Shaping a minibinder for an Oxalobacter NlpC/P60 protein

How does a helical protein grip a surface where oily side chains, negative charges and exposed loop backbone lie side by side? It has to cover the nonpolar parts while offering the polar ones something in exchange for the water they lose. That is the problem at this site on an NlpC/P60 domain-containing protein from Oxalobacter.

The target sequence is: MTPAQITEYIGMPWVSGEWDCWAFFRHCQATYYGRDVPAVDVDALDLRQVITTMETHDERSNWFEVTDPKDGDAVLMQRNRYPSHIGMWVNVDGGKVLHCAQGMGVVCQTRQALALDGWGLMTFWHHR

We start from this 73-residue minibinder: MEEILKGLSPSSRRIFLIALKIVIRQYAKSGSPESKEQVRAPISWLLRKFGAYSPEIREYLKEKFEEIKRRRQ

In silico complex, binder last:
């Protein structure tokens, strides 16, 4: 995604089940990268359902972990023992994470800013 | 509605329609305090994002949201 495209989404509010972290990730993948990431019929506030879906869904086999993320790569984030939030890596200012978070809506943040918000543990996933 | 959107780029039109659909669906769910805030936030964002620069879009959004509120009752 380009900076101009990203700017059009900034501040769009988080809405459970309609425009949460997973829904926004899916939208970006479909619209800008041509990837049809399956819908997950889970409550975005139920972290166990989100984690189980990310770990056990057939879609997981389409992604492999990388250490150096590229534009469009998935970013799994965690504050505790397991991932509970998802964003997307974008080539802006040497790399940022574009995501939709409860309370903030759509934001584009550095790894450092996310770490200060408690998202210090991240993994990066590239689509085959 | 097509007339008021003619001034928007294809991407801006897409984003406008996504946010409007969210509002409509959230009103259909109705009843919880959480649902009320989840409708108010995208309404406010639509008004700030699109309504500040187009009186036509602002009036459309205000009228549409009042109509949606009435139908919920």
């Amino acid at each position: 995604m380009t900076p101009a495209q990203i700017t059009e989404y900034i501040g769009m509010p988080w809405v459970s089940g309609e425009w949460d972290c997973w829904a926004f990730f899916r939208h970006c993948q479909a619209t800008y990268y041509g990837r049809d990431v399956p819908a997950v019929d889970v409550d975005a506030l139920d972290l166990r359902q989100v984690i189980t879906t990310m770990e056990t869904h057939d879609e997981r086999s389409n992604w492999f972990e990388v250490t150096d993320p590229k534009d469009g790569d998935a970013v799994l984030m965690q504050r505790n023992r397991y991932p509970s939030h998802i964003g997307m890596w974008v080539n802006v200012d040497g790399g940022k994470v574009l995501h939709c978070a409860q309370g903030m809506g759509v934001v584009c943040q550095t790894r450092q800013a996310l770490a200060l918000d408690g998202w210090g543990l991240m993994t990066f996933w590239h689509h085959r | 509605m097509e007339e008021i959107l003619k001034g928007l780029s294809p991407s801006s039109r897409r984003i406008f329609l996504i946010a409007l659909k969210i509002v409509i669906r959230q009103y259909a769910k109705s009843g919880s305090p959480e649902s009320k805030e989840q409708v108010r936030a995208p309404i406010s964002w639509l008004l700030r994002k699109f309504g500040a620069y187009s009186p036509e879009i602002r009036e459309y959004l205000k009228e549409k949201f009042e109509e949606i509120k009435r139908r919920r009752q």

Nothing here is measured at the bench: both the structures and the verdicts on them come from a predictive model. The binder faces the target with its second and third helices. Each candidate carries replacements in the template, the best binder so far, and takes its place only by outranking it.

On helix 3, Ala41 rests against target Pro13, while Lys49 touches target Glu8 and hydrogen-bonds to its backbone. What do A41F and K49N do together? Predicted binding is far weaker, and the model cannot place the binder reliably. The ring may crowd the proline, or asparagine may be too short to reach its partner, but we cannot separate the two.

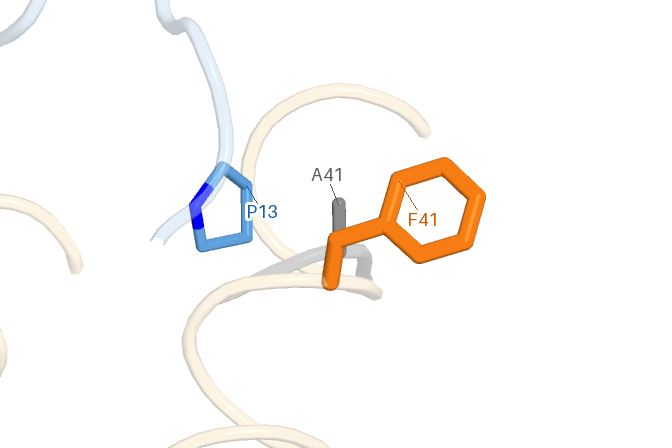
A41F beside target Pro13, with the old side chain gray, the new one orange and the target blue. The close-ups each come from a single predicted structure, whose polar contacts are dashed; the discussion ignores those that don't recur across predictions.

Along helix 2, Arg14 lies against target Thr31 and Ala19 grazes target Met12. How do R14K and A19Q fare? The candidate ranks about the same, so the template stays. Gln19 meets the methionine more fully, while Lys14 only brushes target His27 and Thr31, and Gln38 loses its hydrogen bond to the target backbone. Gains and losses may cancel.

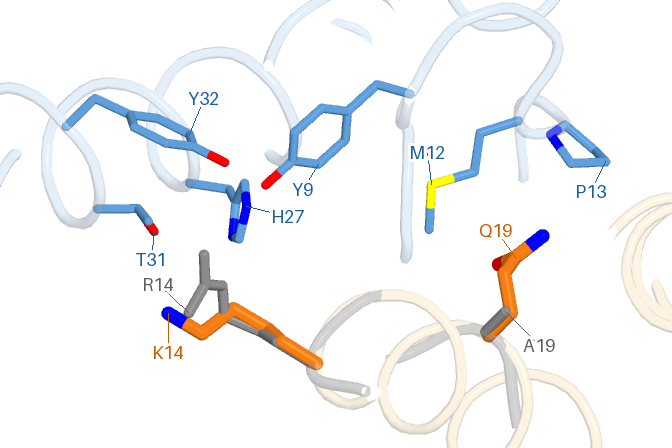
R14K and A19Q among target residues including Met12, His27 and Thr31.

Ser12 hydrogen-bonds to target Glu8, and Arg25 forms a salt bridge with target Glu18. What follows from S12P with R25K? This pair ranks worse. Lysine keeps the bridge, and proline touches target Glu8 without bonding. Proline may disturb the start of helix 2, though the lysine could also contribute.

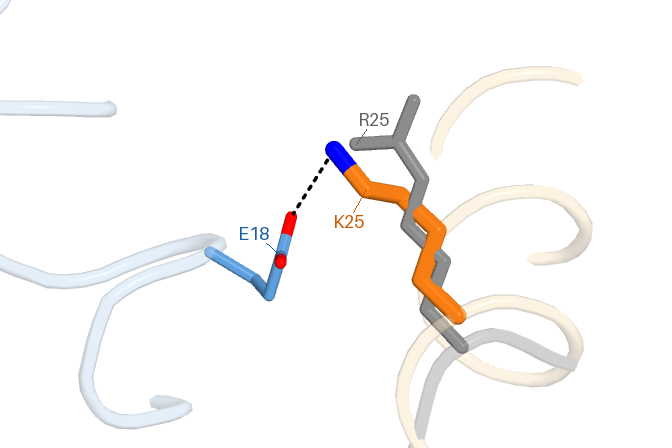
R25K next to target Glu18.

Ile15, on helix 2, sits against target Glu8 and Tyr9. What happens when I15V removes a single carbon? Predicted binding is stronger, and this becomes the template. Valine keeps both contacts and adds target Met12; Lys49 gains a salt bridge to target Glu8 as Ser11 loses its hydrogen bond there. The smaller side chain plausibly lets the helices settle differently.

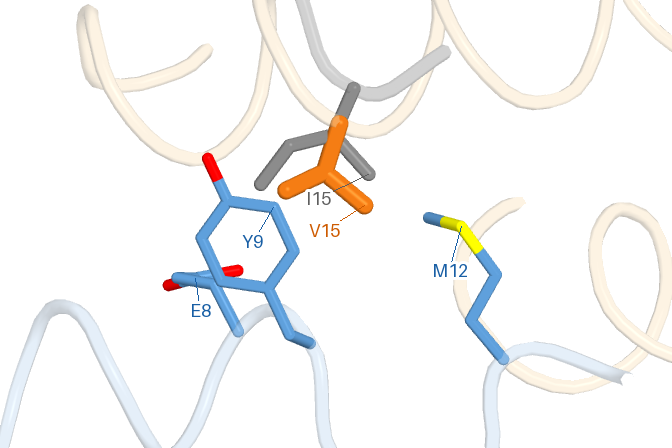
I15V with target Glu8, Tyr9 and Met12.

Gln26 touches target Val15. Trp45 covers target Gly11, Met12 and Pro13, hydrogen-bonding to the glycine backbone. Suppose we make Q26Y and W45Y: which way does it go? By the model, the candidate is less likely to bind. Tyr26 gains a bond to the backbone of target Ser16, but Tyr45 covers its loop without the bond that tryptophan made. That loss may outweigh the gain.

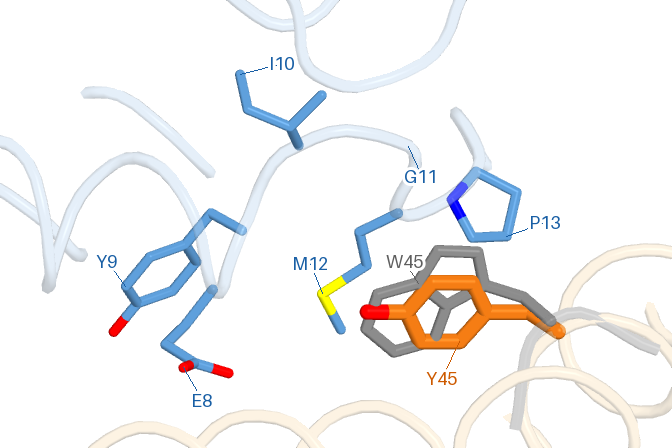
W45Y beside the target stretch from Glu8 to Pro13.

What about S12A, at the serine bonded to target Glu8, with S32T, at a loop position lacking steady target contact? The candidate ranks better, and both replacements enter the template. Ala12 scarcely reaches the glutamate, Thr32 finds no partner, and Ser11 now meets target Gln5. The contacts explain little, although alanine's preference for helices may help.

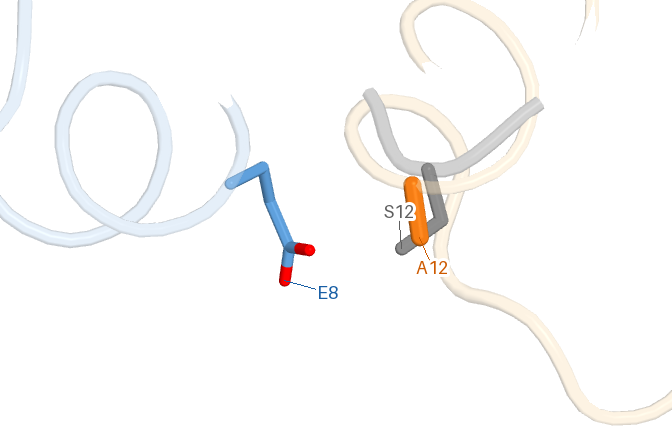
S12A near target Glu8.

Ala12 now skims target Glu8, while Lys49 pairs with its charge. Where do A12V and K49S take us? Predicted binding is much weaker, with no dependable bound arrangement to inspect. Serine cannot supply a salt bridge and valine suits helices less well than alanine, so either could be responsible.

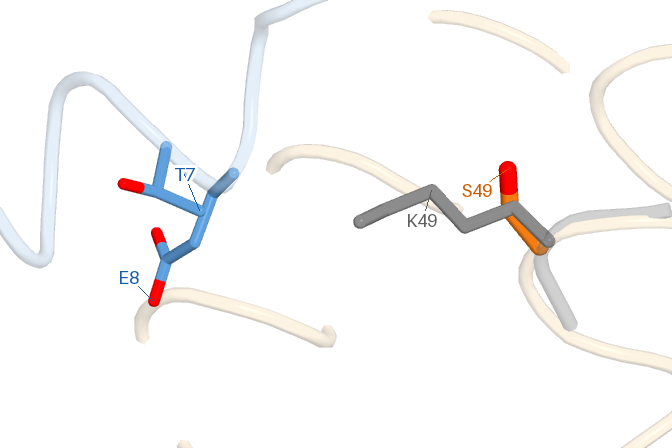
K49S with target Thr7 and Glu8.

Take the same two neighbors of target Glu8 and try A12L with K49R. What would you expect? This candidate ranks far worse. Leu12 leans on the glutamate, but Arg49 only grazes target Thr7 and Glu8, forming no salt bridge. Positive charge alone may be insufficient, or leucine may push the partners apart.

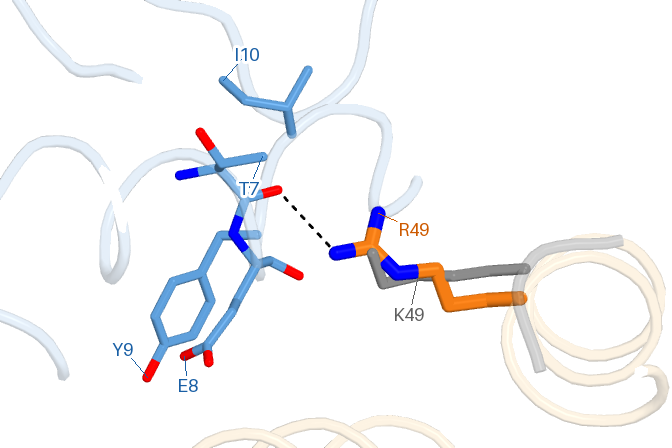
K49R alongside target Thr7, Glu8, Tyr9 and Ile10.

Pro10, early in helix 2, has no steady contact with the target. Does P10N matter? Predicted binding is essentially unchanged, and the template keeps proline. Asparagine finds no partner either, as suits a position outside the interface.

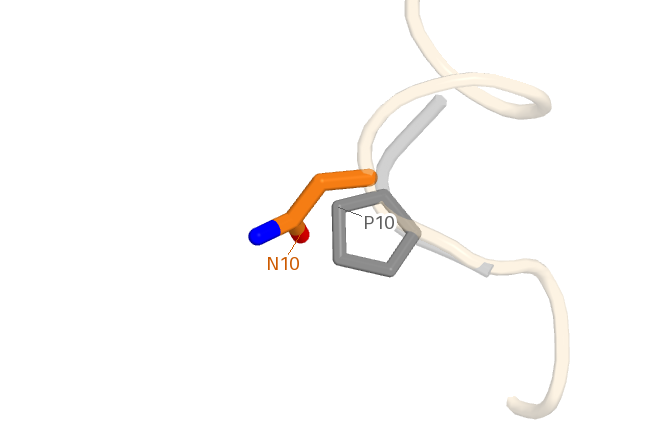
P10N, with no target residue near enough to draw.

Now combine P10K at that position with V15I, where the binder's valine touches target Glu8 and Tyr9. What results? The model finds binding much less likely. Lys10 stays clear of the target and Ile15 keeps both contacts, but the Lys49 salt bridge disappears, even as hydrogen bonds form elsewhere. This mirrors I15V and points toward isoleucine, without clearing the new lysine.

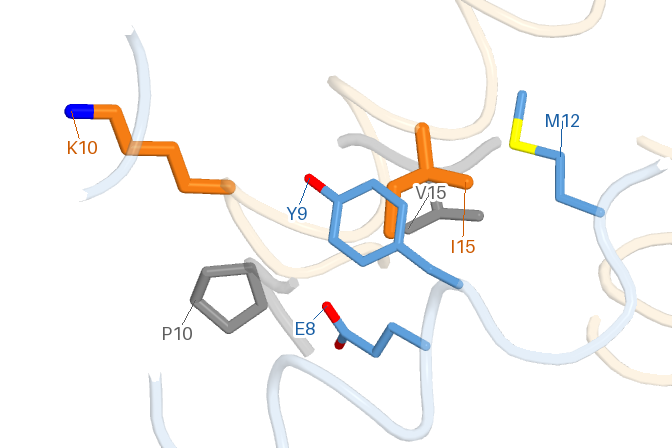
V15I and P10K, shown with target Glu8, Tyr9 and Met12.

Gln26 contacts target Val15, and Pro42, within helix 3, touches target Pro13 and Val15. How do Q26K and P42V compare? Predicted binding is stronger, and both are carried forward. Lys26 keeps the old contact, reaches target Glu18 and hydrogen-bonds to both backbone and side chain of target Ser16. Val42 retains only the proline contact, while Gln38 and Trp45 gain bonds to target Ser16 and the target Ile10 backbone, respectively. Lysine probably suits this acidic, polar patch, and removing proline may steady the helix; neither gets sole credit.

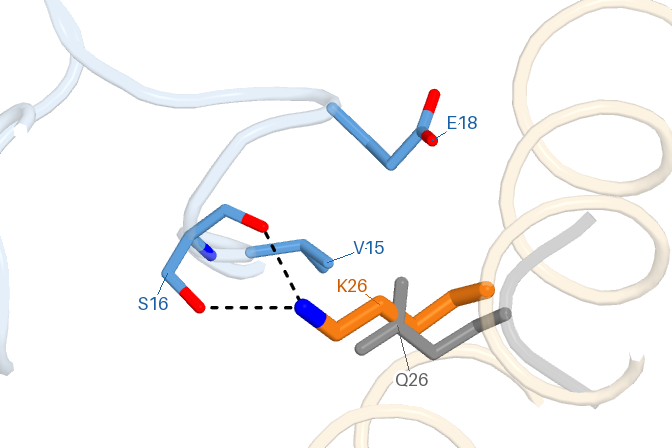
Q26K with target Val15, Ser16 and Glu18.

On this template, Pro10 still lacks a target partner. What does P10N do here? It ranks about level and is left behind. Asparagine again makes no lasting contact, which probably explains the indifference.

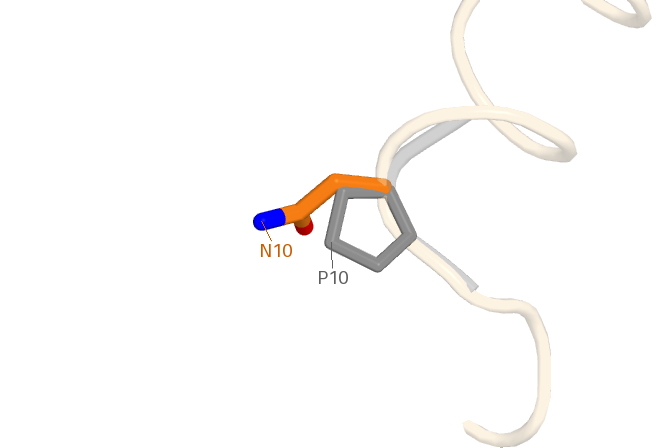
P10N on the updated template, with no target residue close enough to show.

Phe16, in helix 2, also makes no steady target contact. What comes of F16A? The candidate ranks worse. Alanine has no partner either, yet contacts shift elsewhere, with Gln38 and Lys49 losing their bonds to the backbone of target Ser16 and Glu8. Perhaps the ring supports the binder's own fold.

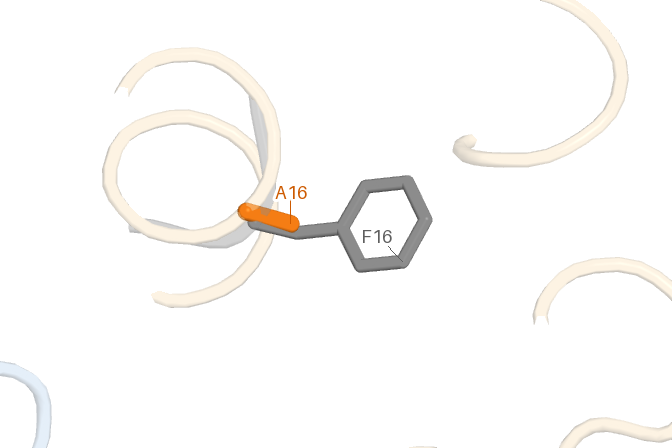
F16A, with no target residue within drawing range.

Ile22 nestles against target Val15 and Trp19, whereas Ile43 has no regular target contact. What is the effect of I22R with I43A? Predicted binding is far weaker. Arg22 keeps the tryptophan contact and bonds to the backbone of target Glu18, but leaves the valine, and helix 3 loses hydrogen bonds to the target. Charge may suit this oily patch poorly, or Ala43 may loosen the binder's core.

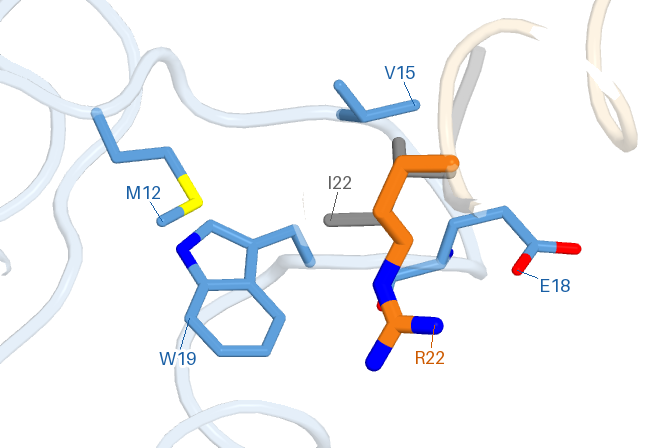
I22R amid target Met12, Val15, Glu18 and Trp19.

Ser11 lightly touches target Gln5 and Glu8, and Ala19 now rests on target Met12. How does the model judge S11P with A19V? It finds the candidate far less likely to bind. Pro11 meets both partners more fully and Val19 keeps the methionine, but binder Val15, Gln38 and Ala41 each lose a contact, suggesting a shifted fit.

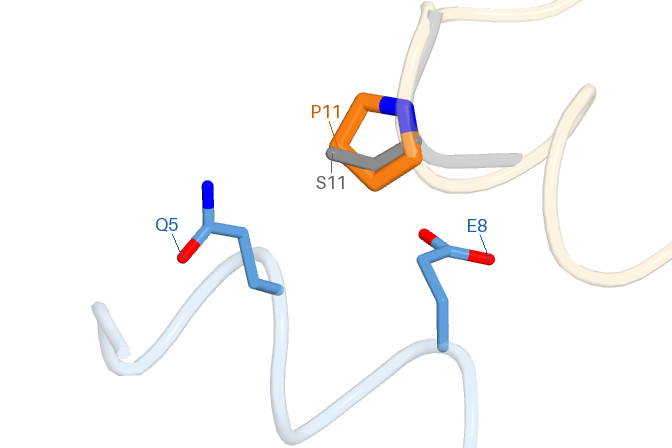
S11P beside target Gln5 and Glu8.

And A19V alone, at that contact with target Met12? It too ranks far worse, so this replacement suffices for a large drop. Val19 still touches the methionine, but binder Val15 leaves it, Ala41 leaves target Pro13, and Gln38 loses its backbone bond. Since the larger glutamine is tolerated in an earlier pair, branching close to the backbone seems a likelier cause than size.

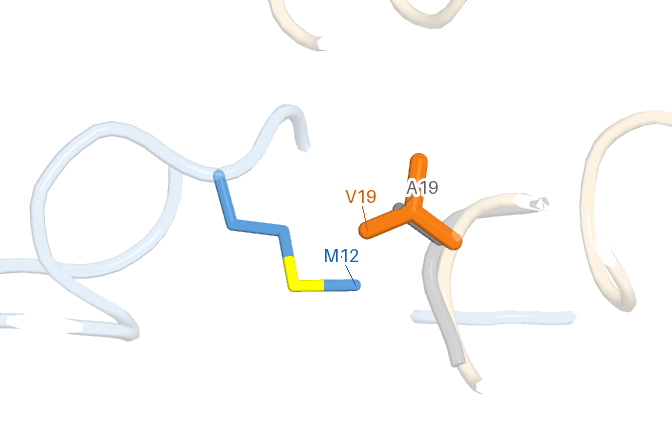
A19V against target Met12.

With Ser11 skimming target Gln5 and Glu8, and Arg14 against target Thr31, what do S11R and R14L bring? Predicted binding hardly moves, and the template stands. Arg11 lies along target Ala4, Gln5 and Glu8, while Leu14 makes only glancing contacts, possibly an even trade. Binder Val15 and Ala19 both leave target Met12, so losing those contacts need not be costly.

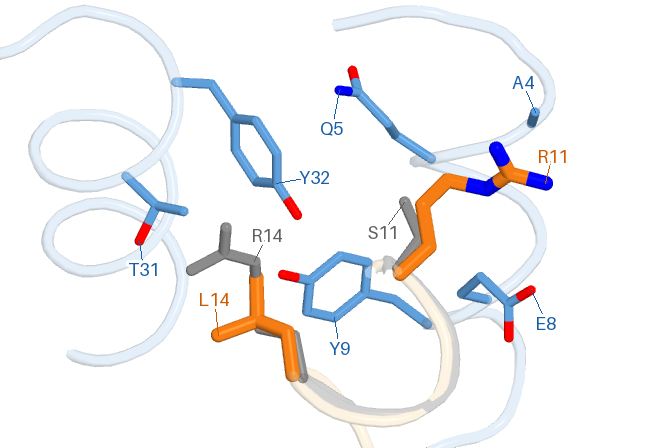
S11R and R14L with target Ala4, Gln5, Glu8, Tyr9, Thr31 and Tyr32.

Arg14 touches target Thr31, and Lys26 engages target Val15, Ser16 and Glu18. What of R14W with K26V? Predicted binding is weaker. Trp14 adds target His27, but Val26 keeps only the glutamate contact, and neither it nor Gln38 bonds to the serine. The extra ring surface probably fails to repay that lost polar network.

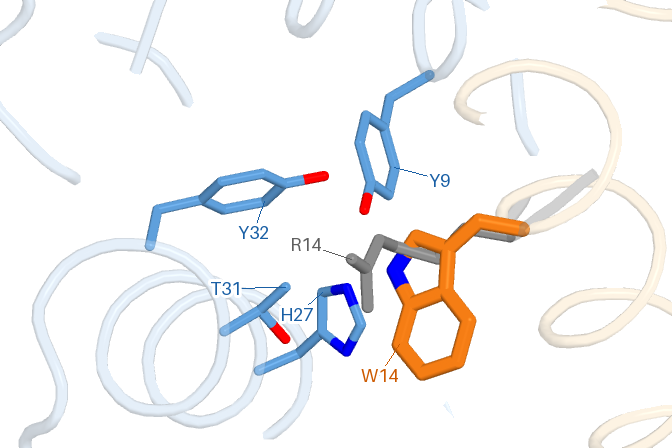
R14W among target Tyr9, His27, Thr31 and Tyr32.

The best design overall carries S12A, I15V, Q26K, S32T and P42V. It ranks far better than the start, and its interface is predicted with confidence.

Its sequence is: MEEILKGLSPSARRVFLIALKIVIRKYAKSGTPESKEQVRAVISWLLRKFGAYSPEIREYLKEKFEEIKRRRQ

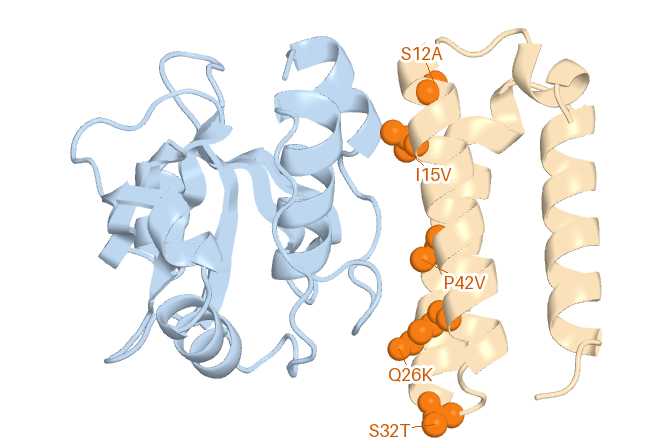
The final complex, with the target pale blue, the binder pale orange and side chains that differ from the start as orange spheres.

So what does this target want? The predictions favor a closely fitted nonpolar face on helix 2: valine at 15 and alanine at 19 near target Met12, with Ile18 and Ile22 against target Trp19. On helix 3, they favor compact Ala41 and Val42 beside target Pro13, and Trp45 both covering the loop and bonding to its backbone. Around this center, the preferred design sets Lys49 against target Glu8, Arg25 and Lys29 against target Glu18, and the hydrogen-bond donors Lys26 and Gln38 at target Ser16.

The clearest things to avoid in the binder, by the model, are isoleucine at 15, valine at 19 and trimming Phe16 to alanine. Paired replacements argue more tentatively against bulk at 41, charge at 22, and giving up Lys26, Trp45 or Lys49. Positions 10, 11 and 14 appear to allow some variation, with no predicted gain from the replacements tried there.